Interviewer: How does a small helical protein grip a surface where aromatic rings lie among charged and polar groups? That is the problem at this site on a bacterial pyridoxamine 5'-phosphate oxidase N-terminal domain-containing protein.

The target sequence is: MTAKLKKEIFAYFKQTQPVYLATNDGNEPRVRPVTLIWFEEKFWIATGSSDAKVKQLFSNDNIEFCLPIKDDKNMGYIRGAGIAEIMEDLVTRTKIADNIEFIKHFWQDPSDPDFVLLHIDLQEIEYLPIGQMLATRMKI

The starting minibinder, 83 residues long, is: MKTIKERFEELAENFSQERLNELFARISQYKTQEEIEAFLREFSDDELEAVHVNAIQLFMLGERSELLYMAMDAVKAVQKERQ

Predicted starting complex, target first:
């Protein structure tokens, strides 16, 4: 991926925003909205430990998210495929919880056993620019 | 511990979506977390859970308002008082 194209794509990522996350439940696809965190040039997701996606990720850590993008007239999307890693270390969990506002409204303490932090090791992007007919797929 | 899906299913047995919208709309009339907490102290445990789960769903769909955060914090504060 060229530096110019990477800059164009990554300009769509806000510190927090809703995306649709796909996971695997055996042979069945599952999808739901999640908050994608873009922080320190890494992607993260915070979720509850009893959430079905957590068990699914233990069995199969392959994920894809879809970020719809649009302007007044047209639509596009960014699809990111990769691996979800559960972050168990308290230093990382504390740093994310301290810097990402919504987390304190769900979990008051980064050591809360219900607080699960995922790091997304993004491996591939599919990009449909707003108003275009053809998407491009590229490895990261 | 119950999943969000299980919590929503239990609410759907006891509350219509119209009722859930009404509870949250009444909360929106307040400006501070302290005011919301005072109002929520009149709620049953089931009504508190309904507000909390609805707020989580709105957040998952992209809602990022100060009111939403105050409601979530207020529900948790009142639930903690009752423990």
């Amino acid at each position: 991926m060229t530096a110019k194209l990477k800059k164009e794509i990554f300009a769509y990522f806000k510190q927090t925003q809703p995306v649709y996350l796909a996971t695997n439940d055996g042979n069945e696809p599952r999808v739901r909205p999640v908050t994608l965190i873009w922080f320190e040039e890494k992607f993260w997701i915070a979720t509850g430990s009893s959430d079905a996606k957590v068990k699914q990720l233990f069995s199969n850590d392959n994920i894809e998210f879809c970020l719809p993008i649009k302007d007044d007239k047209n639509m596009g999307y960014i699809r990111g495929a990769g691996i979800a890693e559960i972050m168990e270390d308290l230093v990382t969990r504390t740093k994310i919880a301290d810097n990402i506002e919504f987390i304190k409204h769900f979990w008051q303490d980064p050591s809360d056993p219900d607080f699960v932090l995922l790091h997304i090791d993004l491996q591939e992007i599919e990009y449909l620019p707003i108003g275009q007919m053809l998407a491009t797929r590229m490895k990261i | 511990m119950k999943t969000i899906k299980e919590r929503f299913e239990e609410l759907a047995e006891n509350f219509s979506q119209e009722r859930l919208n009404e509870l949250f709309a009444r909360i929106s009339q307040y400006k501070t977390q302290e005011e919301i907490e005072a109002f929520l102290r009149e709620f049953s445990d089931d009504e508190l859970e309904a507000v909390h789960v609805n707020a989580i769903q709105l957040f998952m769909l992209g809602e990022r308002s100060e009111l939403l955060y105050m409601a979530m914090d207020a529900v948790k504060a009142v639930q903690k008082e009752r423990q």

Designer: Rings favor nonpolar cover, while polar groups need partners if they lose their water. Here a target helix presents Glu101, Phe102, His105 and Phe106, strands supply Pro18 and Thr35, and loops carry Ser50, Trp107, Asp112 and Asp114. All the structures and outcomes we discuss are computed predictions about the interface, with nothing measured. Each step is compared with the baseline, the best design up to that point.

Interviewer: What happens with K2E/R64K, in two binder loops?

Designer: It is a predicted loss, and the baseline stays. Binder Arg64 hydrogen-bonds to target Thr35, while binder Lys2 only grazes target Ser50. The variant has no reliable placement. Lysine keeps arginine's charge with less reach and fewer hydrogen-bond donors, which may matter, but so may the charge reversal at position 2.

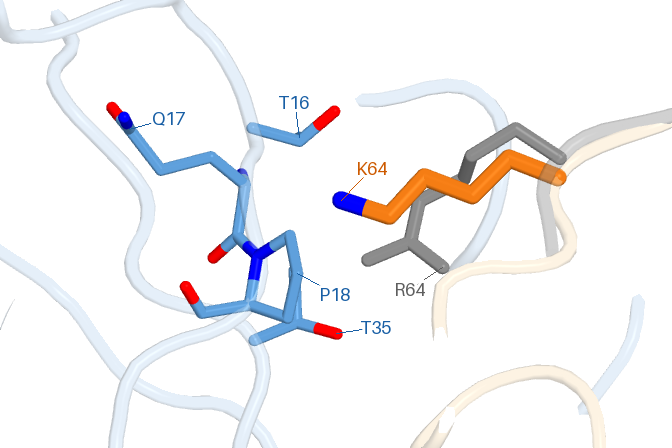
R64K overlaid on the baseline pose near target Gln17, Pro18 and Thr35, with the old side chain gray, the new one orange and target residues blue. The close-ups each come from a single predicted structure, whose polar contacts are dashed; the text follows the consensus of the predictions, so the two can differ.

Interviewer: And T3E/I56E, which introduces two acids?

Designer: Predicted affinity decreases, so neither is kept. Binder Thr3 rests against target Ser50, and Ile56, on the binder's fourth helix, against target Phe106. The new complex is too uncertain to read, but a carboxylate is plausibly a poor replacement for hydrocarbon against a phenyl ring.

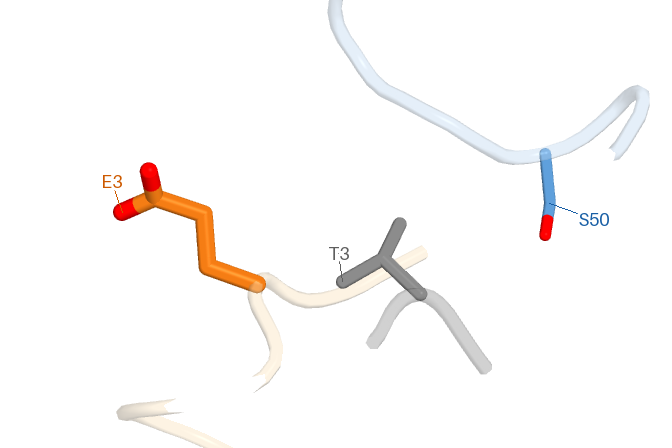
T3E overlaid on the baseline pose beside target Ser50.

Interviewer: How about L61I/Y69F, on the binder's fourth and fifth helices?

Designer: It scores about level with the baseline, which stands. Binder Leu61 skims target Pro18 and Pro33, and isoleucine makes no lasting contact. Binder Tyr69 lies against target Glu101, Phe102 and His105, and phenylalanine retains the latter two. In this setting the hydroxyl seems dispensable.

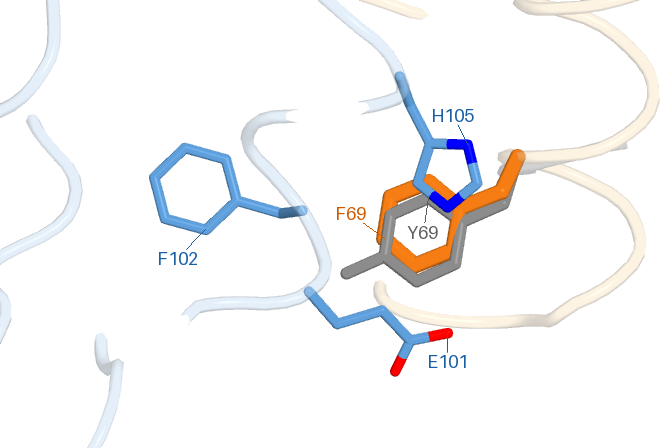
Y69F with target Glu101, Phe102 and His105.

Interviewer: What does R64H/K76M do?

Designer: The modelled interface deteriorates, and both are dropped. Each replaces a hydrogen-bonding binder residue: Arg64 bonds to target Thr35, and Lys76 to the backbone of target His105. Methionine cannot donate such a bond, and histidine may be poorly shaped for the other. With no dependable pose, these remain inferences.

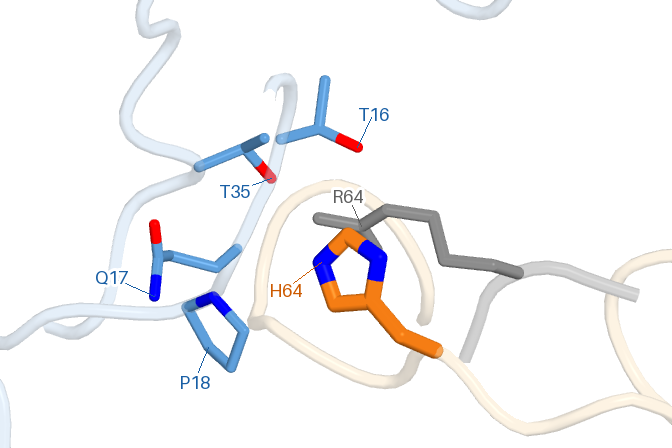
R64H near target Gln17, Pro18 and Thr35.

Interviewer: And M1R/R64Y?

Designer: Predicted affinity is essentially unchanged, so the baseline holds. Binder Tyr64 keeps the bond to target Thr35 and packs against it, Gln17 and Pro18. Binder Arg1 forms a salt bridge with target Asp112, where Met1 only brushed Ser50 and Asp114.

The pose also shifts. Binder Thr3 moves from target Ser50 to Asp114, and binder Ile4 meets target Phe106 and Trp107, but binder Tyr69 leaves target Phe102 and His105. The changes appear to cancel.

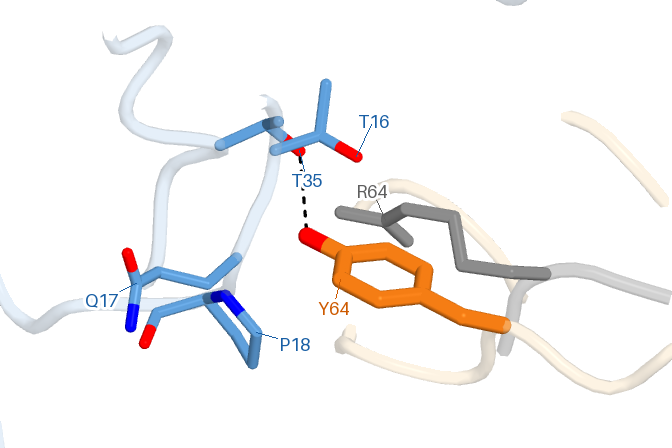
R64Y with target Gln17, Pro18 and Thr35.

Interviewer: Where does I56M/K76E take us?

Designer: To a predicted gain, and it becomes the baseline. Binder Met56 covers target Phe106 as isoleucine did, with a more flexible chain. Binder Glu76 packs against target His105 and hydrogen-bonds to it, replacing lysine's bond to the backbone. A carboxylate is a natural acceptor for an imidazole NH, which may help, though neither substitution is isolated.

The binder shifts too: its Thr3 trades target Ser50 for Asp114, its Ile4 reaches target Phe106 and Trp107, and its Tyr69 loses target Glu101 and Phe102.

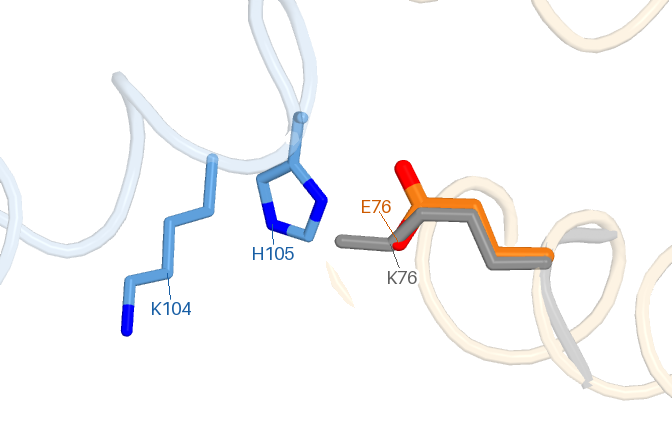
K76E near target Lys104 and His105, with the old binder laid onto the new pose.

Interviewer: What about F59Y/L61T, both on the fourth helix?

Designer: That scores far below the baseline and is discarded. Binder Phe59 nestles against target Thr35, Phe102 and Phe106, whereas binder Leu61 hardly reaches target Pro33. No trustworthy pose emerges. An added hydroxyl could crowd that largely nonpolar spot, although threonine, a weaker helix former than leucine, could contribute.

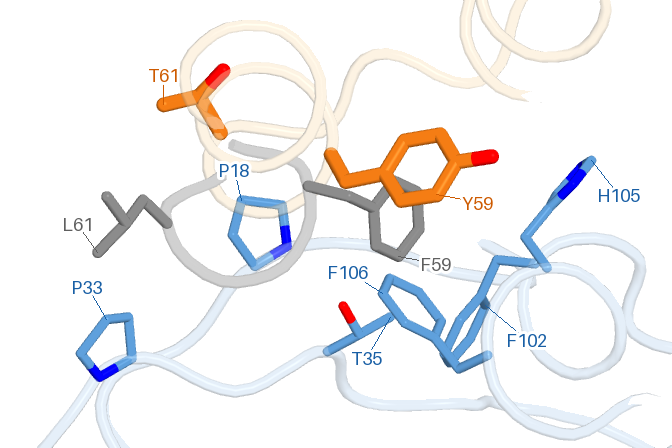
F59Y/L61T with target Pro33, Thr35, Phe102 and Phe106.

Interviewer: And H52F/M56I, on the same helix?

Designer: The predicted loss is large, so the baseline remains. Binder His52 hydrogen-bonds to the backbone of target His105, which phenylalanine's side chain cannot do, and binder Met56 lies on target Phe106. The variant's placement is unresolved. Isoleucine served at 56 in the starting design, so I suspect H52F, though the shifted pose might also prefer methionine.

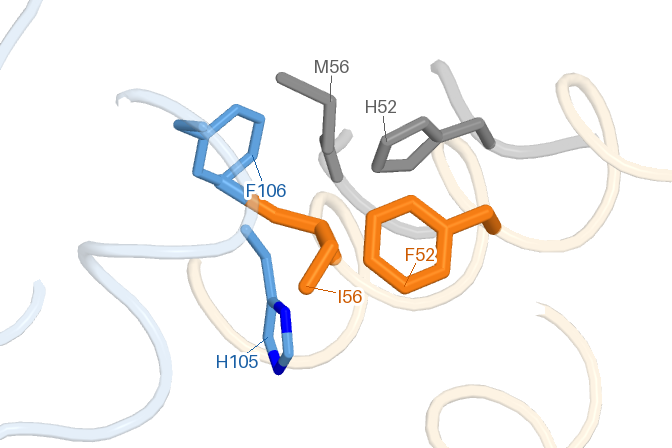
H52F/M56I beside target His105 and Phe106.

Interviewer: What comes of R64Q/D73S?

Designer: Predicted affinity increases greatly, and both carry forward. Binder Gln64 preserves the hydrogen bond to target Thr35 with a neutral amide. In the preceding baseline, binder Asp73 sits close to target Glu101, acid against acid; serine removes that charge and only lightly touches Glu101 and target His105.

Binder Tyr69 now packs against target Glu101, Phe102 and His105, although binder Glu76 loses its packing on His105. Relieved repulsion may let the fifth helix settle, but the credit belongs to the pair.

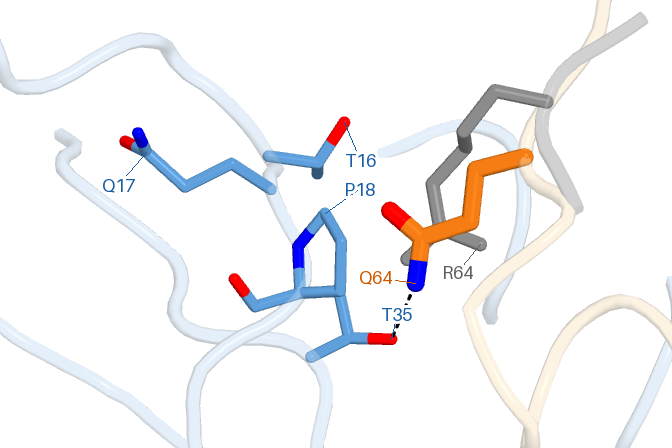
R64Q with target Gln17, Pro18 and Thr35.

Interviewer: How does H52F/V75L fare?

Designer: The modelled interface deteriorates sharply, and neither is retained. Binder His52 now just grazes target His105, and binder Val75 has no stable target contact, so the old contacts explain little, and the variant cannot be placed with confidence. Both pairs containing H52F fare badly, which suggests that phenylalanine is unwelcome there without proving it.

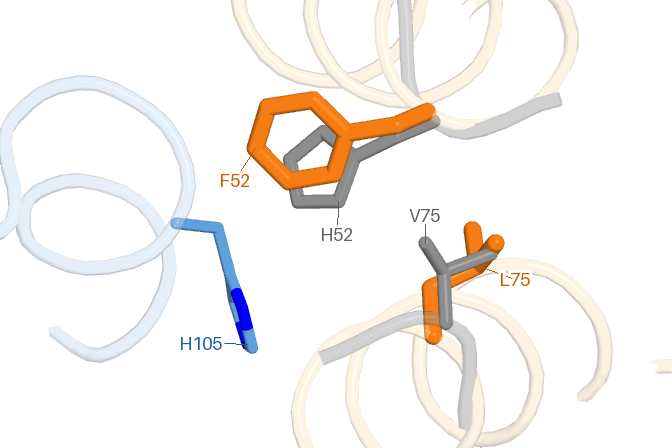
H52F/V75L overlaid on the baseline pose near target His105.

Interviewer: And M1K/R7V, near the binder's N-terminus?

Designer: It scores well below the baseline, a large drop, and is set aside. Binder Met1 leans on target Asp112, and binder Arg7 skims target Phe106. Lysine might be expected to suit an aspartate, yet no convincing pose results. Valine could weaken the binder's first helix, but the contacts do not settle the cause.

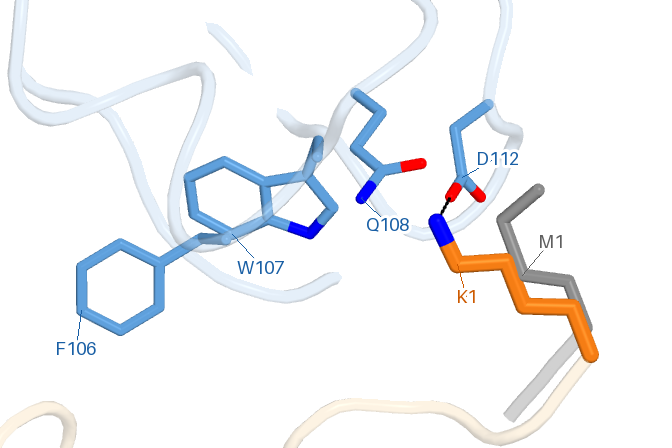
M1K near target Phe106, Trp107 and Asp112.

Interviewer: What is the result of M56K/F59S?

Designer: A large predicted loss, leaving the baseline in place. Binder Met56 and Phe59 both cover target Phe106, and Phe59 also meets target Phe102 and Thr35. The variant has no well-defined position on the target. Adding a charge while removing a ring probably dismantles this hydrophobic patch.

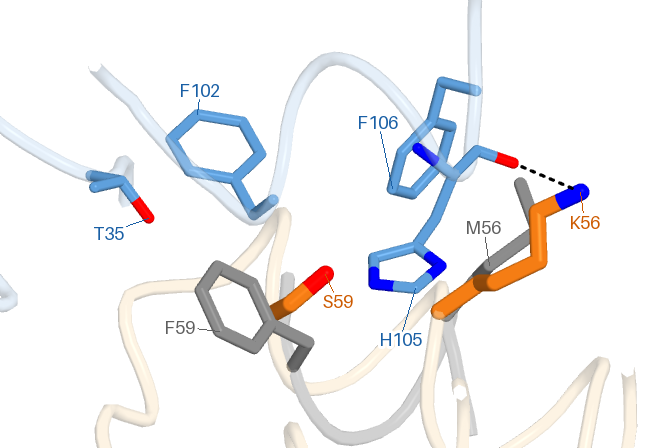
M56K/F59S with target Thr35, Phe102 and Phe106.

Interviewer: And Y69F/E76R, on the fifth helix?

Designer: Predicted affinity decreases steeply, so both are left behind. Binder Phe69 keeps target Glu101 and Phe102 but loses His105. Binder Arg76 bonds to the backbone of target His105, as lysine once did, replacing glutamate's bond to that residue. Binder His52 gains packing and a hydrogen bond there, evidently without compensating. Since Y69F was tolerated earlier, the charge reversal is the likelier cause, though that was on a different baseline.

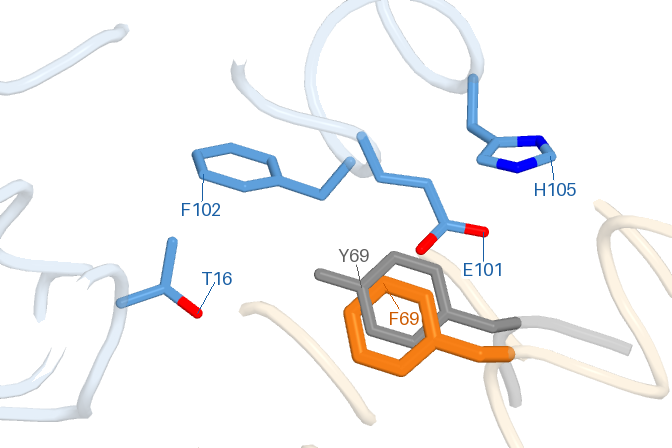
Y69F with target Glu101, Phe102 and His105.

Interviewer: What follows from R7M/M72R?

Designer: It scores far below the baseline and is not adopted. Binder Arg7 has only a glancing contact with target Phe106, while binder Met72 packs against target His105. The new pose is uncertain. A bulky cation may fit poorly where methionine lay, but this is also another large loss involving Arg7, so either could matter.

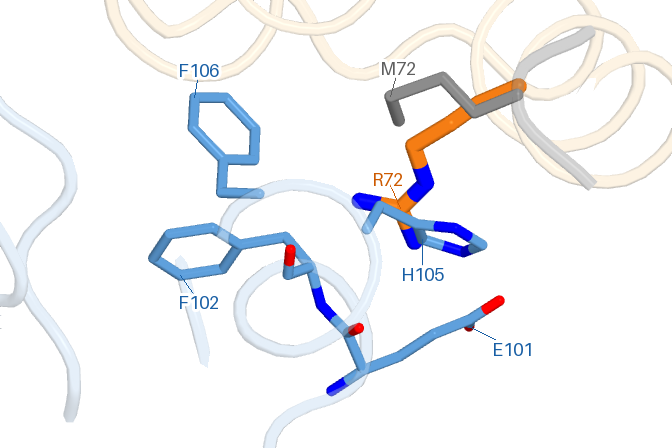
M72R overlaid on the baseline pose near target Glu101, Phe102, His105 and Phe106.

Interviewer: How about F43M/L68I, in a binder loop and the fifth helix?

Designer: The modelled interface improves, making this the new baseline. Neither binder position touches the target consistently, before or after, so contacts do not explain the gain. Both stay hydrophobic, and their new shapes might adjust the binder's own packing.

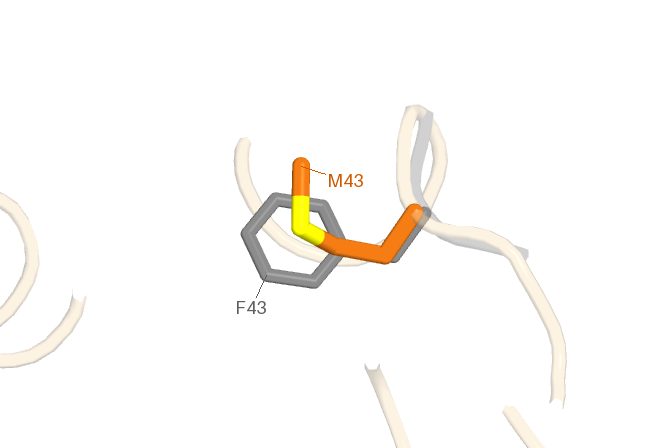
F43M, with no target residue close enough to draw.

Interviewer: And F24M/R26K, on the binder's second helix?

Designer: There is no clear predicted gain or loss, and the baseline is kept. Old and new side chains alike make no persistent target contact. One position remains nonpolar and the other positive, which may explain the tolerance.

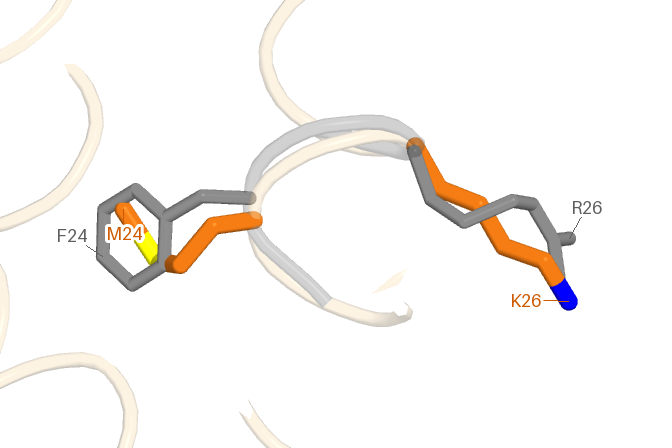
F24M/R26K, with no target residue near enough to show.

Interviewer: What about F24M/E42N?

Designer: It scores about the same, so the baseline is unchanged. Binder Glu42, on the third helix, has no regular contact with the target, nor does the asparagine replacing it or either residue at 24. Removing this charge appears to matter little.

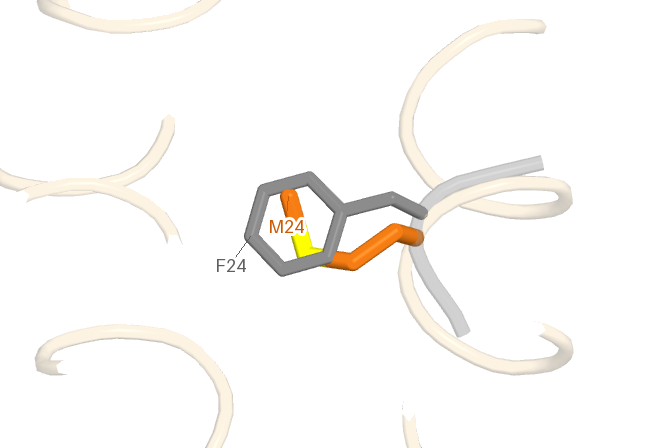
F24M, with no target residue within drawing range.

Interviewer: Which design comes out best overall?

Designer: The one combining I56M/K76E, R64Q/D73S and F43M/L68I. It scores far above the start, and its interface is confidently predicted.

Its sequence is: MKTIKERFEELAENFSQERLNELFARISQYKTQEEIEAFLREMSDDELEAVHVNAMQLFMLGEQSELIYMAMSAVEAVQKERQ

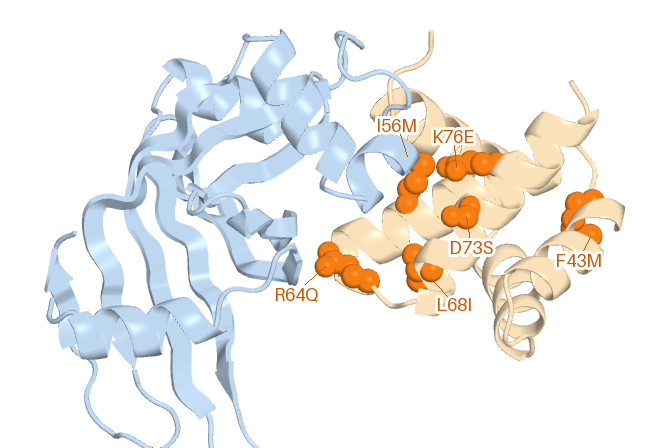
The final complex, with the target pale blue, the binder pale orange and side chains that differ from the start as orange spheres.

Interviewer: So what does this target want from a binder?

Designer: The predictions favor nonpolar cover for its aromatic rings. Binder Phe59 spans target Thr35, Phe102 and Phe106, while binder Met56, Met60 and Ile4 also meet Phe106, with Ile4 reaching target Trp107. Binder Tyr69 lies across target Glu101, Phe102 and His105, and binder Met72 adds packing on His105.

Around that core, they favor well-matched polar groups: binder Gln64 bonding to target Thr35 beside Pro18, binder Glu76 bonding to target His105, and a small neutral residue at binder position 73, near target Glu101. At the N-terminus, binder Thr3 and the Ile4 backbone engage target Asp114, and binder Lys5 rests on target Ser50.

Because the substitutions come in pairs, the cautions are provisional. In the binder, the predictions argue against charges at 56 or 72, serine or tyrosine at 59, phenylalanine at 52, arginine at 76, replacing Arg7, and leaving an acid next to the target's Glu101.